Interviewer: One aspartate on a helix of our target, an MmcQ-like protein from Actinomycetota, meets an arginine, a lysine and a tyrosine of the starting minibinder.

The target is: MTRDLLVQICLEQPEAIEDFPFGEHVSVFKVGGKMFALLPFGSDVVSVTVKCDPGKAESLRQKYSAVRASNFHKKHWNRVFLDGSIPLKEIQEWIEDSYDLVVDNLPKTLRSRLQQEIRDLGD

The starting binder is: MNEKIIRQAKKLVEMLKNGNYPAEQLSRLKYLTRVKMKEIEKAVEAAKNSPEYESLKKFGEEFKKKSRKAIDEAIARMKKALAEAKAQ

Structure prediction before any mutation:
Amino acid sequence: MTRDLLVQICLEQPEAIEDFPFGEHVSVFKVGGKMFALLPFGSDVVSVTVKCDPGKAESLRQKYSAVRASNFHKKHWNRVFLDGSIPLKEIQEWIEDSYDLVVDNLPKTLRSRLQQEIRDLGD
Amino acid sequence: MNEKIIRQAKKLVEMLKNGNYPAEQLSRLKYLTRVKMKEIEKAVEAAKNSPEYESLKKFGEEFKKKSRKAIDEAIARMKKALAEAKAQ
């Protein structure tokens, strides 16, 4: 269970890019210029920071000791430590949820372009 | 409205089951599947006091299972095709 698996999950998301706006010690994954995940280098315990609706974010922090408020943005972002207490599948779902949340708040033209194939399926 | 959602969901599963996609296109289909699942979940919640609730809820559960299986199989086909192309 390595940092590389989380990088792969992040980059699998459509049009996701990796950037280093805070320096080379942390990867920032973006879609449409907006962050959906942060992934530090060099820590003993791998962690990923993801966006989450504030109510759900607080609920997850109360449920899991490995889920903590982000120093970056306490209300909307959780830092998740991969200490073995949370299945990778659940963490993957949280990365995907973060991506989806960010896309839902992109400008309409970008959001529409990312979602265009759904419209084409059954019009 | 529910008719369109159901039709689109069925077509997504058909595309995943029957197609061979490069990684980027498969990533987009995986994302679109999540978007469709959210639309179904909203439709189920909106229908909770109506006659179609149980059938729509059951459809959503089937869609989740079928789409997950179809995605896994599409990924396997993509990886096999990529490995064969590299061997050429």

How do they fit together?

Designer: That aspartate is target D100, which pairs with binder R34 and K38 and lies against binder Y31, all on helix 2. The binder's helix 1 follows the target's tail, from I118 to D123. These structures and every shift in binding we discuss are computational predictions, not observations.

Interviewer: Call the best design so far the reference. What do L12→F, R28→K and K38→R do to the binder?

Designer: L12 rests on target L121, R28 grazes target P14, R113 and their neighbors, and K38 pairs with target D100. The mutant is computed to be favorable and becomes the reference. R38 reaches both target D100 and D104, K28 hydrogen-bonds to the target R113 backbone, and F12 has no lasting contact. Arginine's broad charged tip may suit the adjacent acids, though no change can take sole credit.

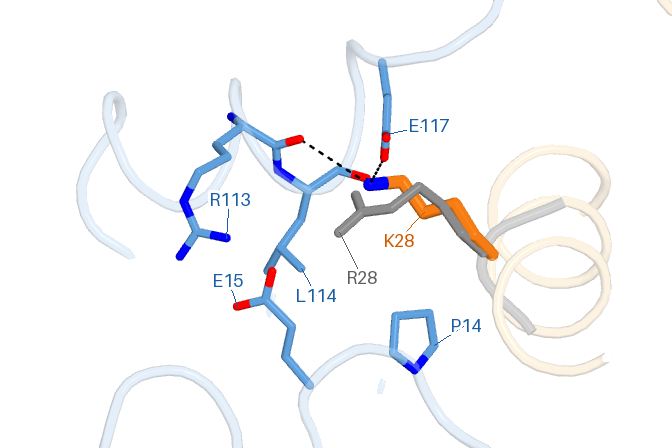
R28→K near target P14, E15, R113, L114 and E117, with the old side chain gray, the new one orange and target residues blue. The close-ups each come from a single predicted structure, whose polar contacts are dashed; the description keeps to bonds found in a majority of the models.

Interviewer: What about L32→A with L56→K?

Designer: L32 lies against target Q115, while L56, on helix 3, has no regular target partner. This pair is computed to be strongly unfavorable. A32 touches target I118 instead, and binder K28 and L29 lose their holds on target R113 and I118. Alanine may be too small to keep this patch seated.

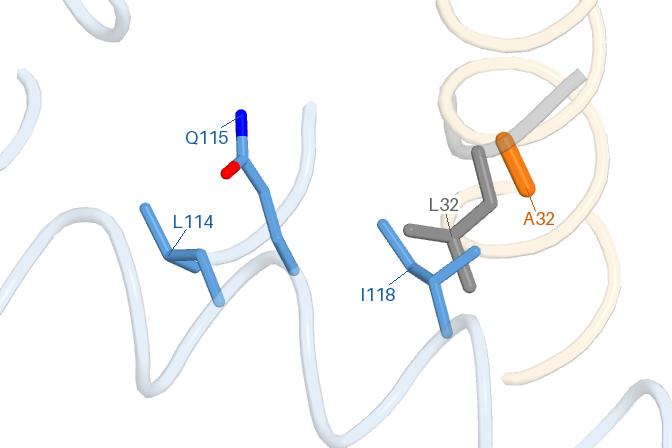
L32→A beside target L114, Q115 and I118.

Interviewer: And K28→V with L32→H?

Designer: K28 supplies that bond to target R113, and L32 meets target Q115. The result is computed to be very unfavorable. V28 leans on target P14 and H32 on target Q115 and I118, while binder L29 leaves I118. Valine's side chain cannot donate a hydrogen bond, which may be part of the cost.

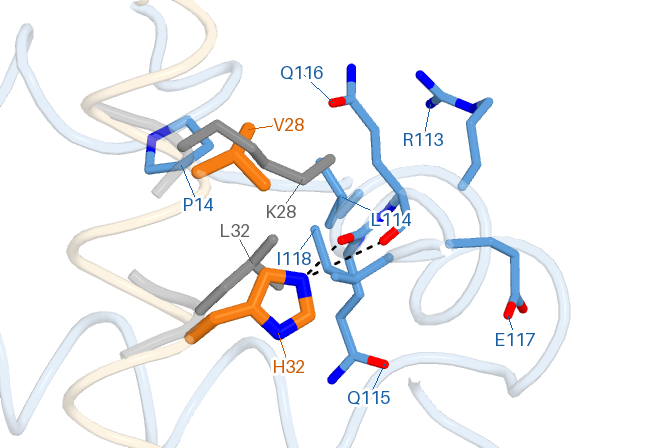
K28→V and L32→H among target P14 and R113 through I118.

Interviewer: Suppose L32→A comes with S55→E.

Designer: L32 starts on target Q115, and S55, on helix 3, makes no consistent target contact. Together they are computed to be highly unfavorable. A32 meets target I118, and binder R68 gains a salt bridge to target E93. That apparently fails to offset binder K28, L29 and Y31 losing target R113, I118 and V103, respectively.

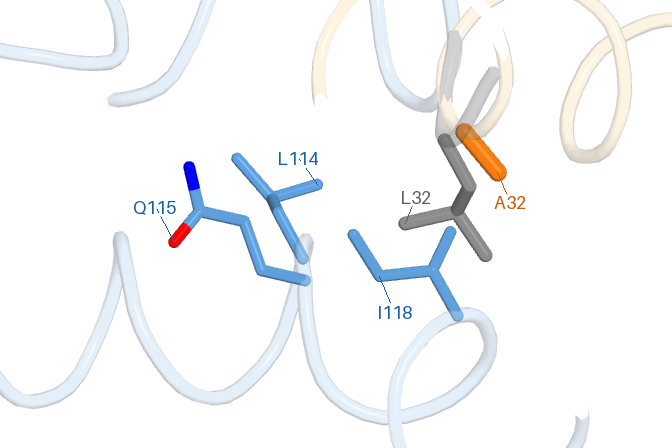
L32→A with target L114, Q115 and I118.

Interviewer: How do R34→N and R38→K fare?

Designer: R34 hydrogen-bonds to target Q13 and forms salt bridges with target E96 and D100, while R38 spans D100 and D104. Replacing both is computed to be strongly unfavorable. No reliable bound arrangement emerges, so the new contacts are unknown. Short, neutral asparagine probably serves the acidic patch poorly, but its effect is not separated from the lysine's.

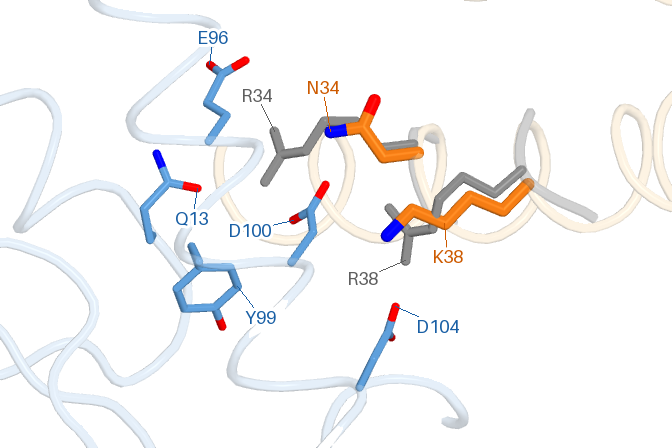
R34→N and R38→K overlaid on the reference pose, near target Q13, E96, D100 and D104.

Interviewer: What happens with V35→W, R38→W and R68→I?

Designer: V35 brushes target Q115, R38 pairs with target D100 and D104, and R68 sits near the similarly charged target K89. The combination is computed to be unfavorable by a wide margin. W35 settles against Q115, but W38 and I68 hold nothing on the target. Losing the salt bridges likely outweighs any relief from repulsion.

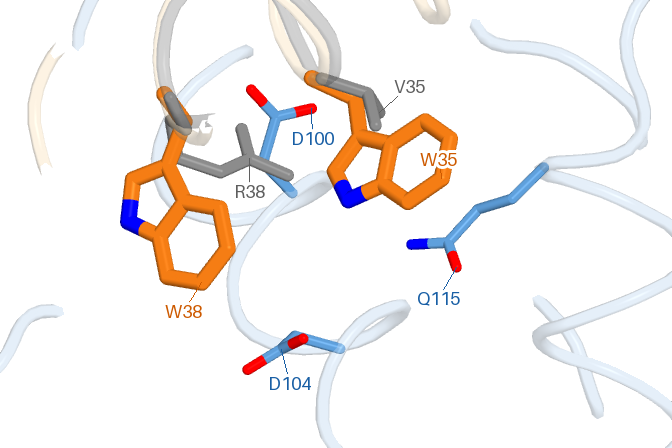
R38→W and V35→W with target D100, D104 and Q115.

Interviewer: And K11→L, M15→F and L29→M?

Designer: In the reference, M15 and L29 both touch target I118, and K11 has no stable partner. This mutant is computed to be unfavorable. F15 lies on target L121, L11 skims it, and M29 loses regular contact. Hydrophobic cover on I118 may be worth more than what replaces it.

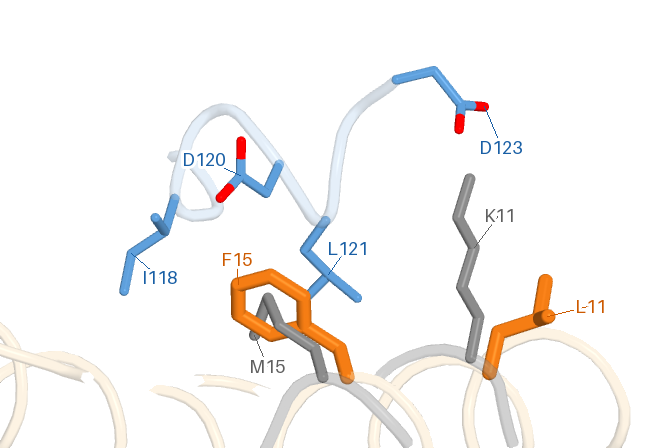
M15→F and K11→L near target I118, D120, L121 and D123.

Interviewer: Take K11→R, R38→E and E39→L.

Designer: Of these, only R38 steadily engages the target, at D100 and D104. The changes are computed to be very unfavorable, and the binder cannot be placed with confidence. Glutamate facing those aspartates would be repelled, a plausible cause, although the other changes may contribute.

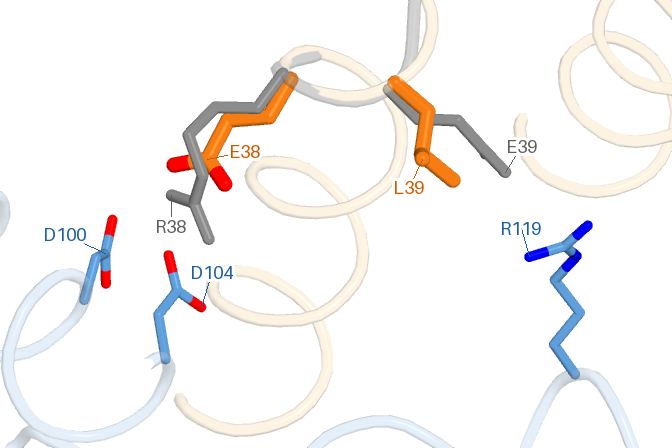
R38→E and E39→L superimposed on the reference pose, with target D100, D104 and R119.

Interviewer: What does L32→A do alone?

Designer: Trimming the leucine that meets target Q115 is computed to be unfavorable. The binder shifts, A32 touches target I118, and binder K28 trades its hydrogen bond for contact with target L121. Binder L29 and Y31 lose target I118 and V103. Leucine's bulk thus seems to help set the pose. The penalty is smaller than with L56→K or S55→E, so those probably add costs of their own.

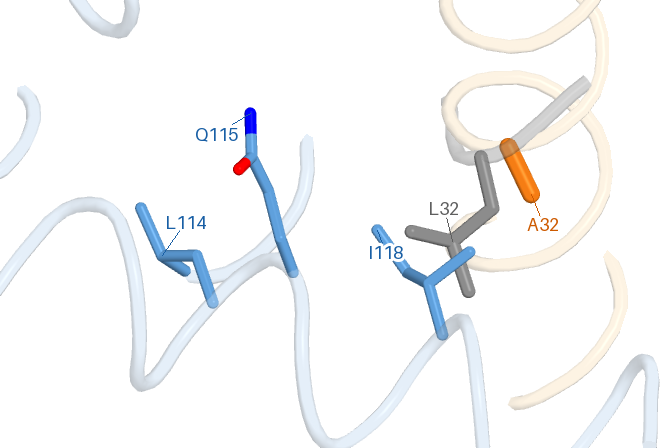
L32→A next to target L114, Q115 and I118.

Interviewer: How about K28→G, L29→N and R68→L?

Designer: K28 bonds to the target R113 backbone, L29 covers target I118, and R68 lies near target K89. This set is computed to be highly unfavorable, with no trustworthy pose to inspect. Glycine may loosen helix 2, and polar asparagine is probably a poor partner for isoleucine.

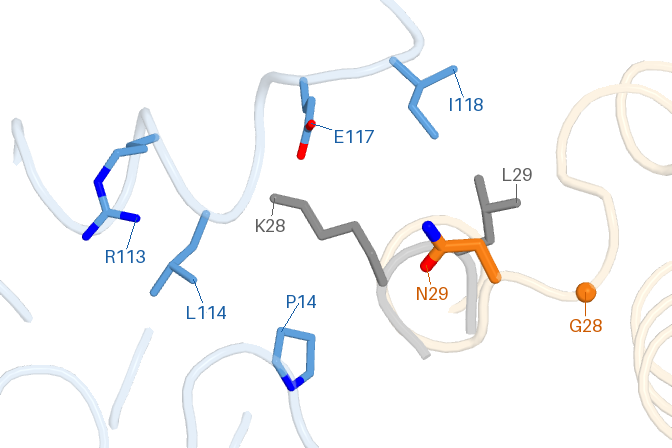
K28→G and L29→N laid onto the reference pose, near target P14, R113 and I118.

Interviewer: And E39→K?

Designer: E39, on helix 2, has no persistent target contact. Reversing its charge is computed to be favorable, and K39 joins the reference. It has no persistent contact either, so contacts do not explain the gain. A more positive helix may simply suit this acidic surface.

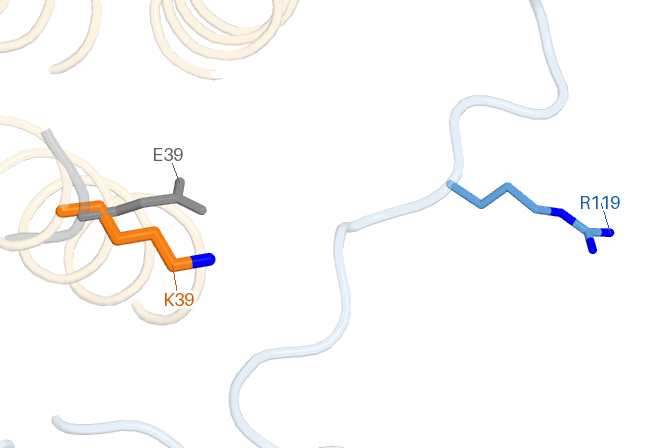
E39→K with target R119.

Interviewer: What follows from K30→G?

Designer: K30 forms a salt bridge with target E12. The change is computed to be unfavorable. G30 makes no steady contact, so the likely costs are the missing charge pair and a more flexible helix.

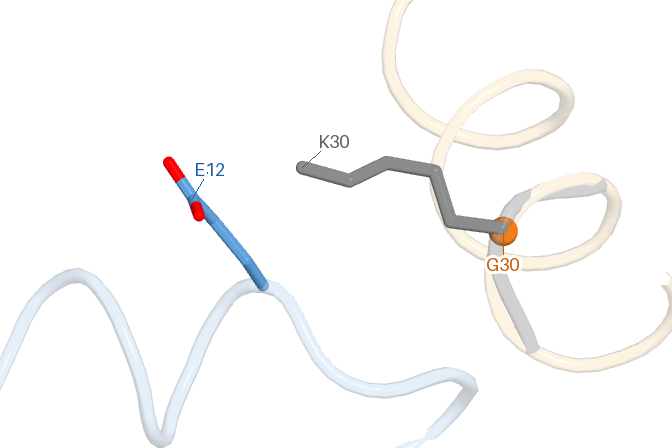
K30→G beside target E12.

Interviewer: Consider L32→T with R34→H.

Designer: L32 touches target Q115, and R34 engages target Q13, E96 and D100. The mutant is computed to be strongly unfavorable, and its placement is uncertain. Histidine is shorter than arginine and mostly neutral, while threonine is smaller than leucine and less suited to helices. Either could be responsible.

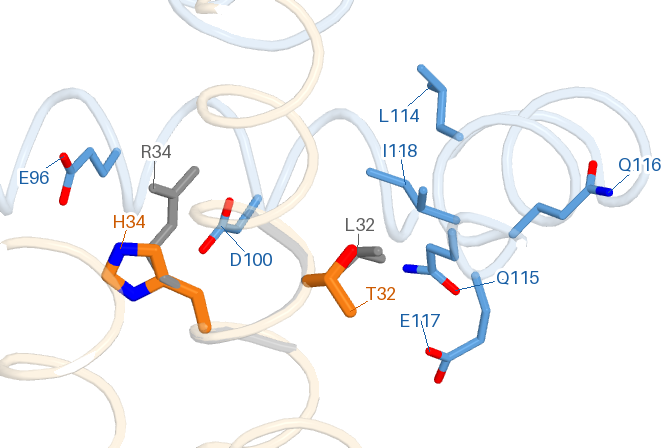
L32→T and R34→H overlaid on the reference pose, with target E96, D100 and L114 through I118.

Interviewer: What of K65→A and M78→Q?

Designer: Both sit on helix 3 without regular target contacts. The pair is computed to be favorable and enters the reference. Neither new residue engages the target, but binder K11 now rests on target L121 and binder V35 on target Q115, while binder Q25 leaves target I118. The helices may settle differently, though the cause is unclear.

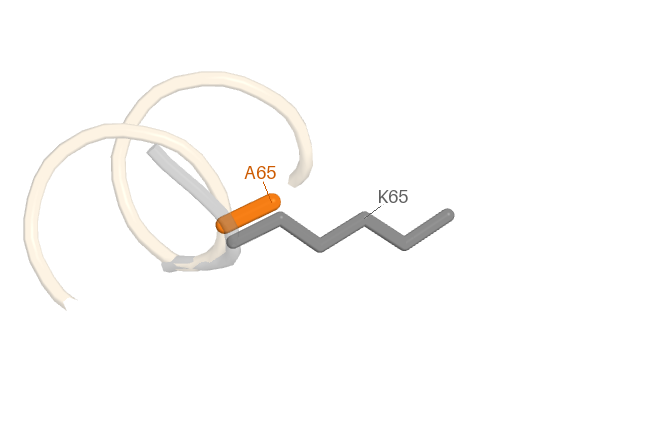
K65→A, with no target residue close enough to draw.

Interviewer: And Q25→Y?

Designer: Q25, on helix 2, only grazes target I118. Tyrosine there is computed to be very unfavorable. Y25 does lie against I118, but binder Q8 and K11 lose their hydrogen bonds to the target backbone at G122 and L121. The ring may gain its contact by drawing the tail away from helix 1.

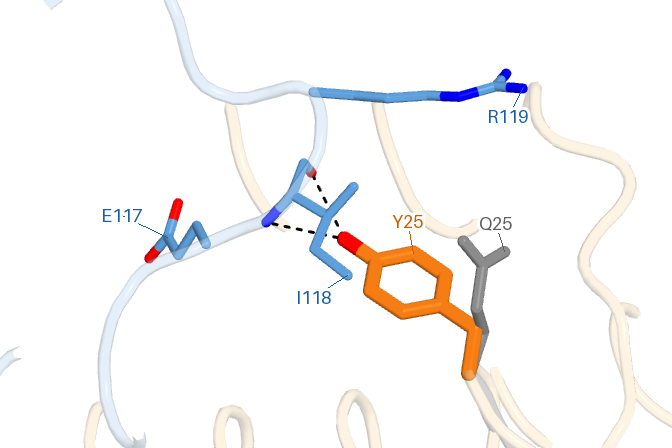
Q25→Y near target E117, I118 and R119.

Interviewer: How do V13→I and I71→A come out?

Designer: Neither V13 on helix 1 nor I71 on helix 3 has a steady target partner. The changes are computed to be highly unfavorable. The new residues also lack partners, yet binder Q8 and K11 lose the same backbone bonds, while binder P22 gains target L121 and binder L32 gains target I118. Altered packing within the binder may be reshaping its face.

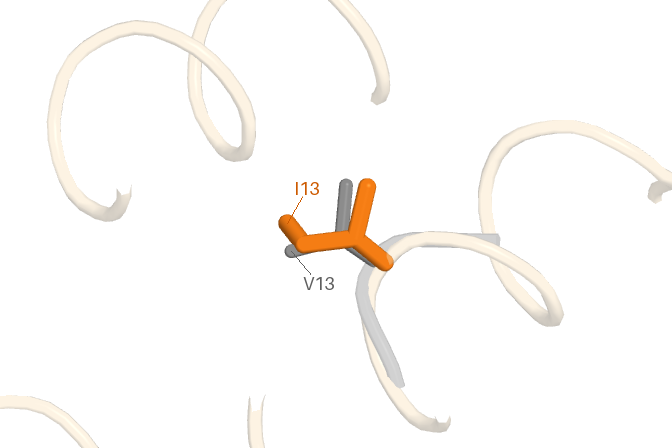
V13→I, with no target residue near enough to show.

Interviewer: Which design is best overall?

Designer: The one carrying L12→F, R28→K, K38→R, E39→K, K65→A and M78→Q. Against the start, it is computed to be strongly favorable, and its interface is confidently predicted.

Its sequence is: MNEKIIRQAKKFVEMLKNGNYPAEQLSKLKYLTRVKMRKIEKAVEAAKNSPEYESLKKFGEEFKAKSRKAIDEAIARQKKALAEAKAQ

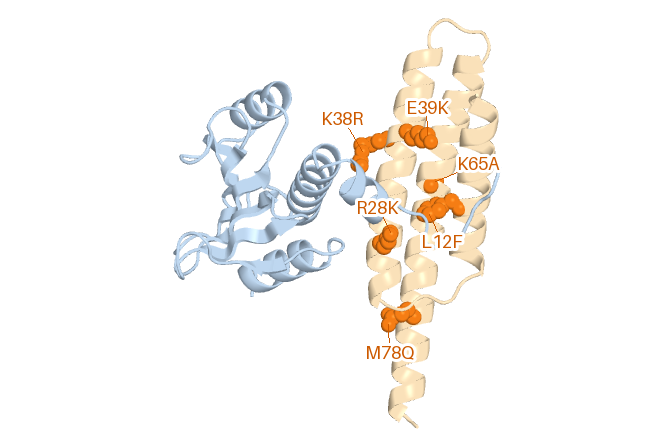
The final complex, with the target pale blue, the binder pale orange and side chains that differ from the start as orange spheres.

Interviewer: So what does this target want from a binder?

Designer: The predictions favor long, positive side chains on helix 2: R34 and R38 facing target E96 and D100, lysine at 30 near target E12, and K28 bonding to the target backbone at R113 and Q116. Lysine also beats glutamate at binder position 39. Binder Y31, never varied here, lies among target P14, Y99, V103 and Q115.

They also favor medium-sized hydrophobic side chains, with binder L32 on target Q115 and binder L29 and M15 on target I118. On helix 1, Q8 and K11 offer hydrogen bonds to the tail's backbone, while K4 and R7 pair with target D123.

They argue against shrinking binder L32, glycine at 30 and tyrosine at 25. Judging from combined changes only, they also discourage removing the positive charge at 34 or 38. A new contact is a poor trade when it appears to cost the hydrogen bonds along the target's tail.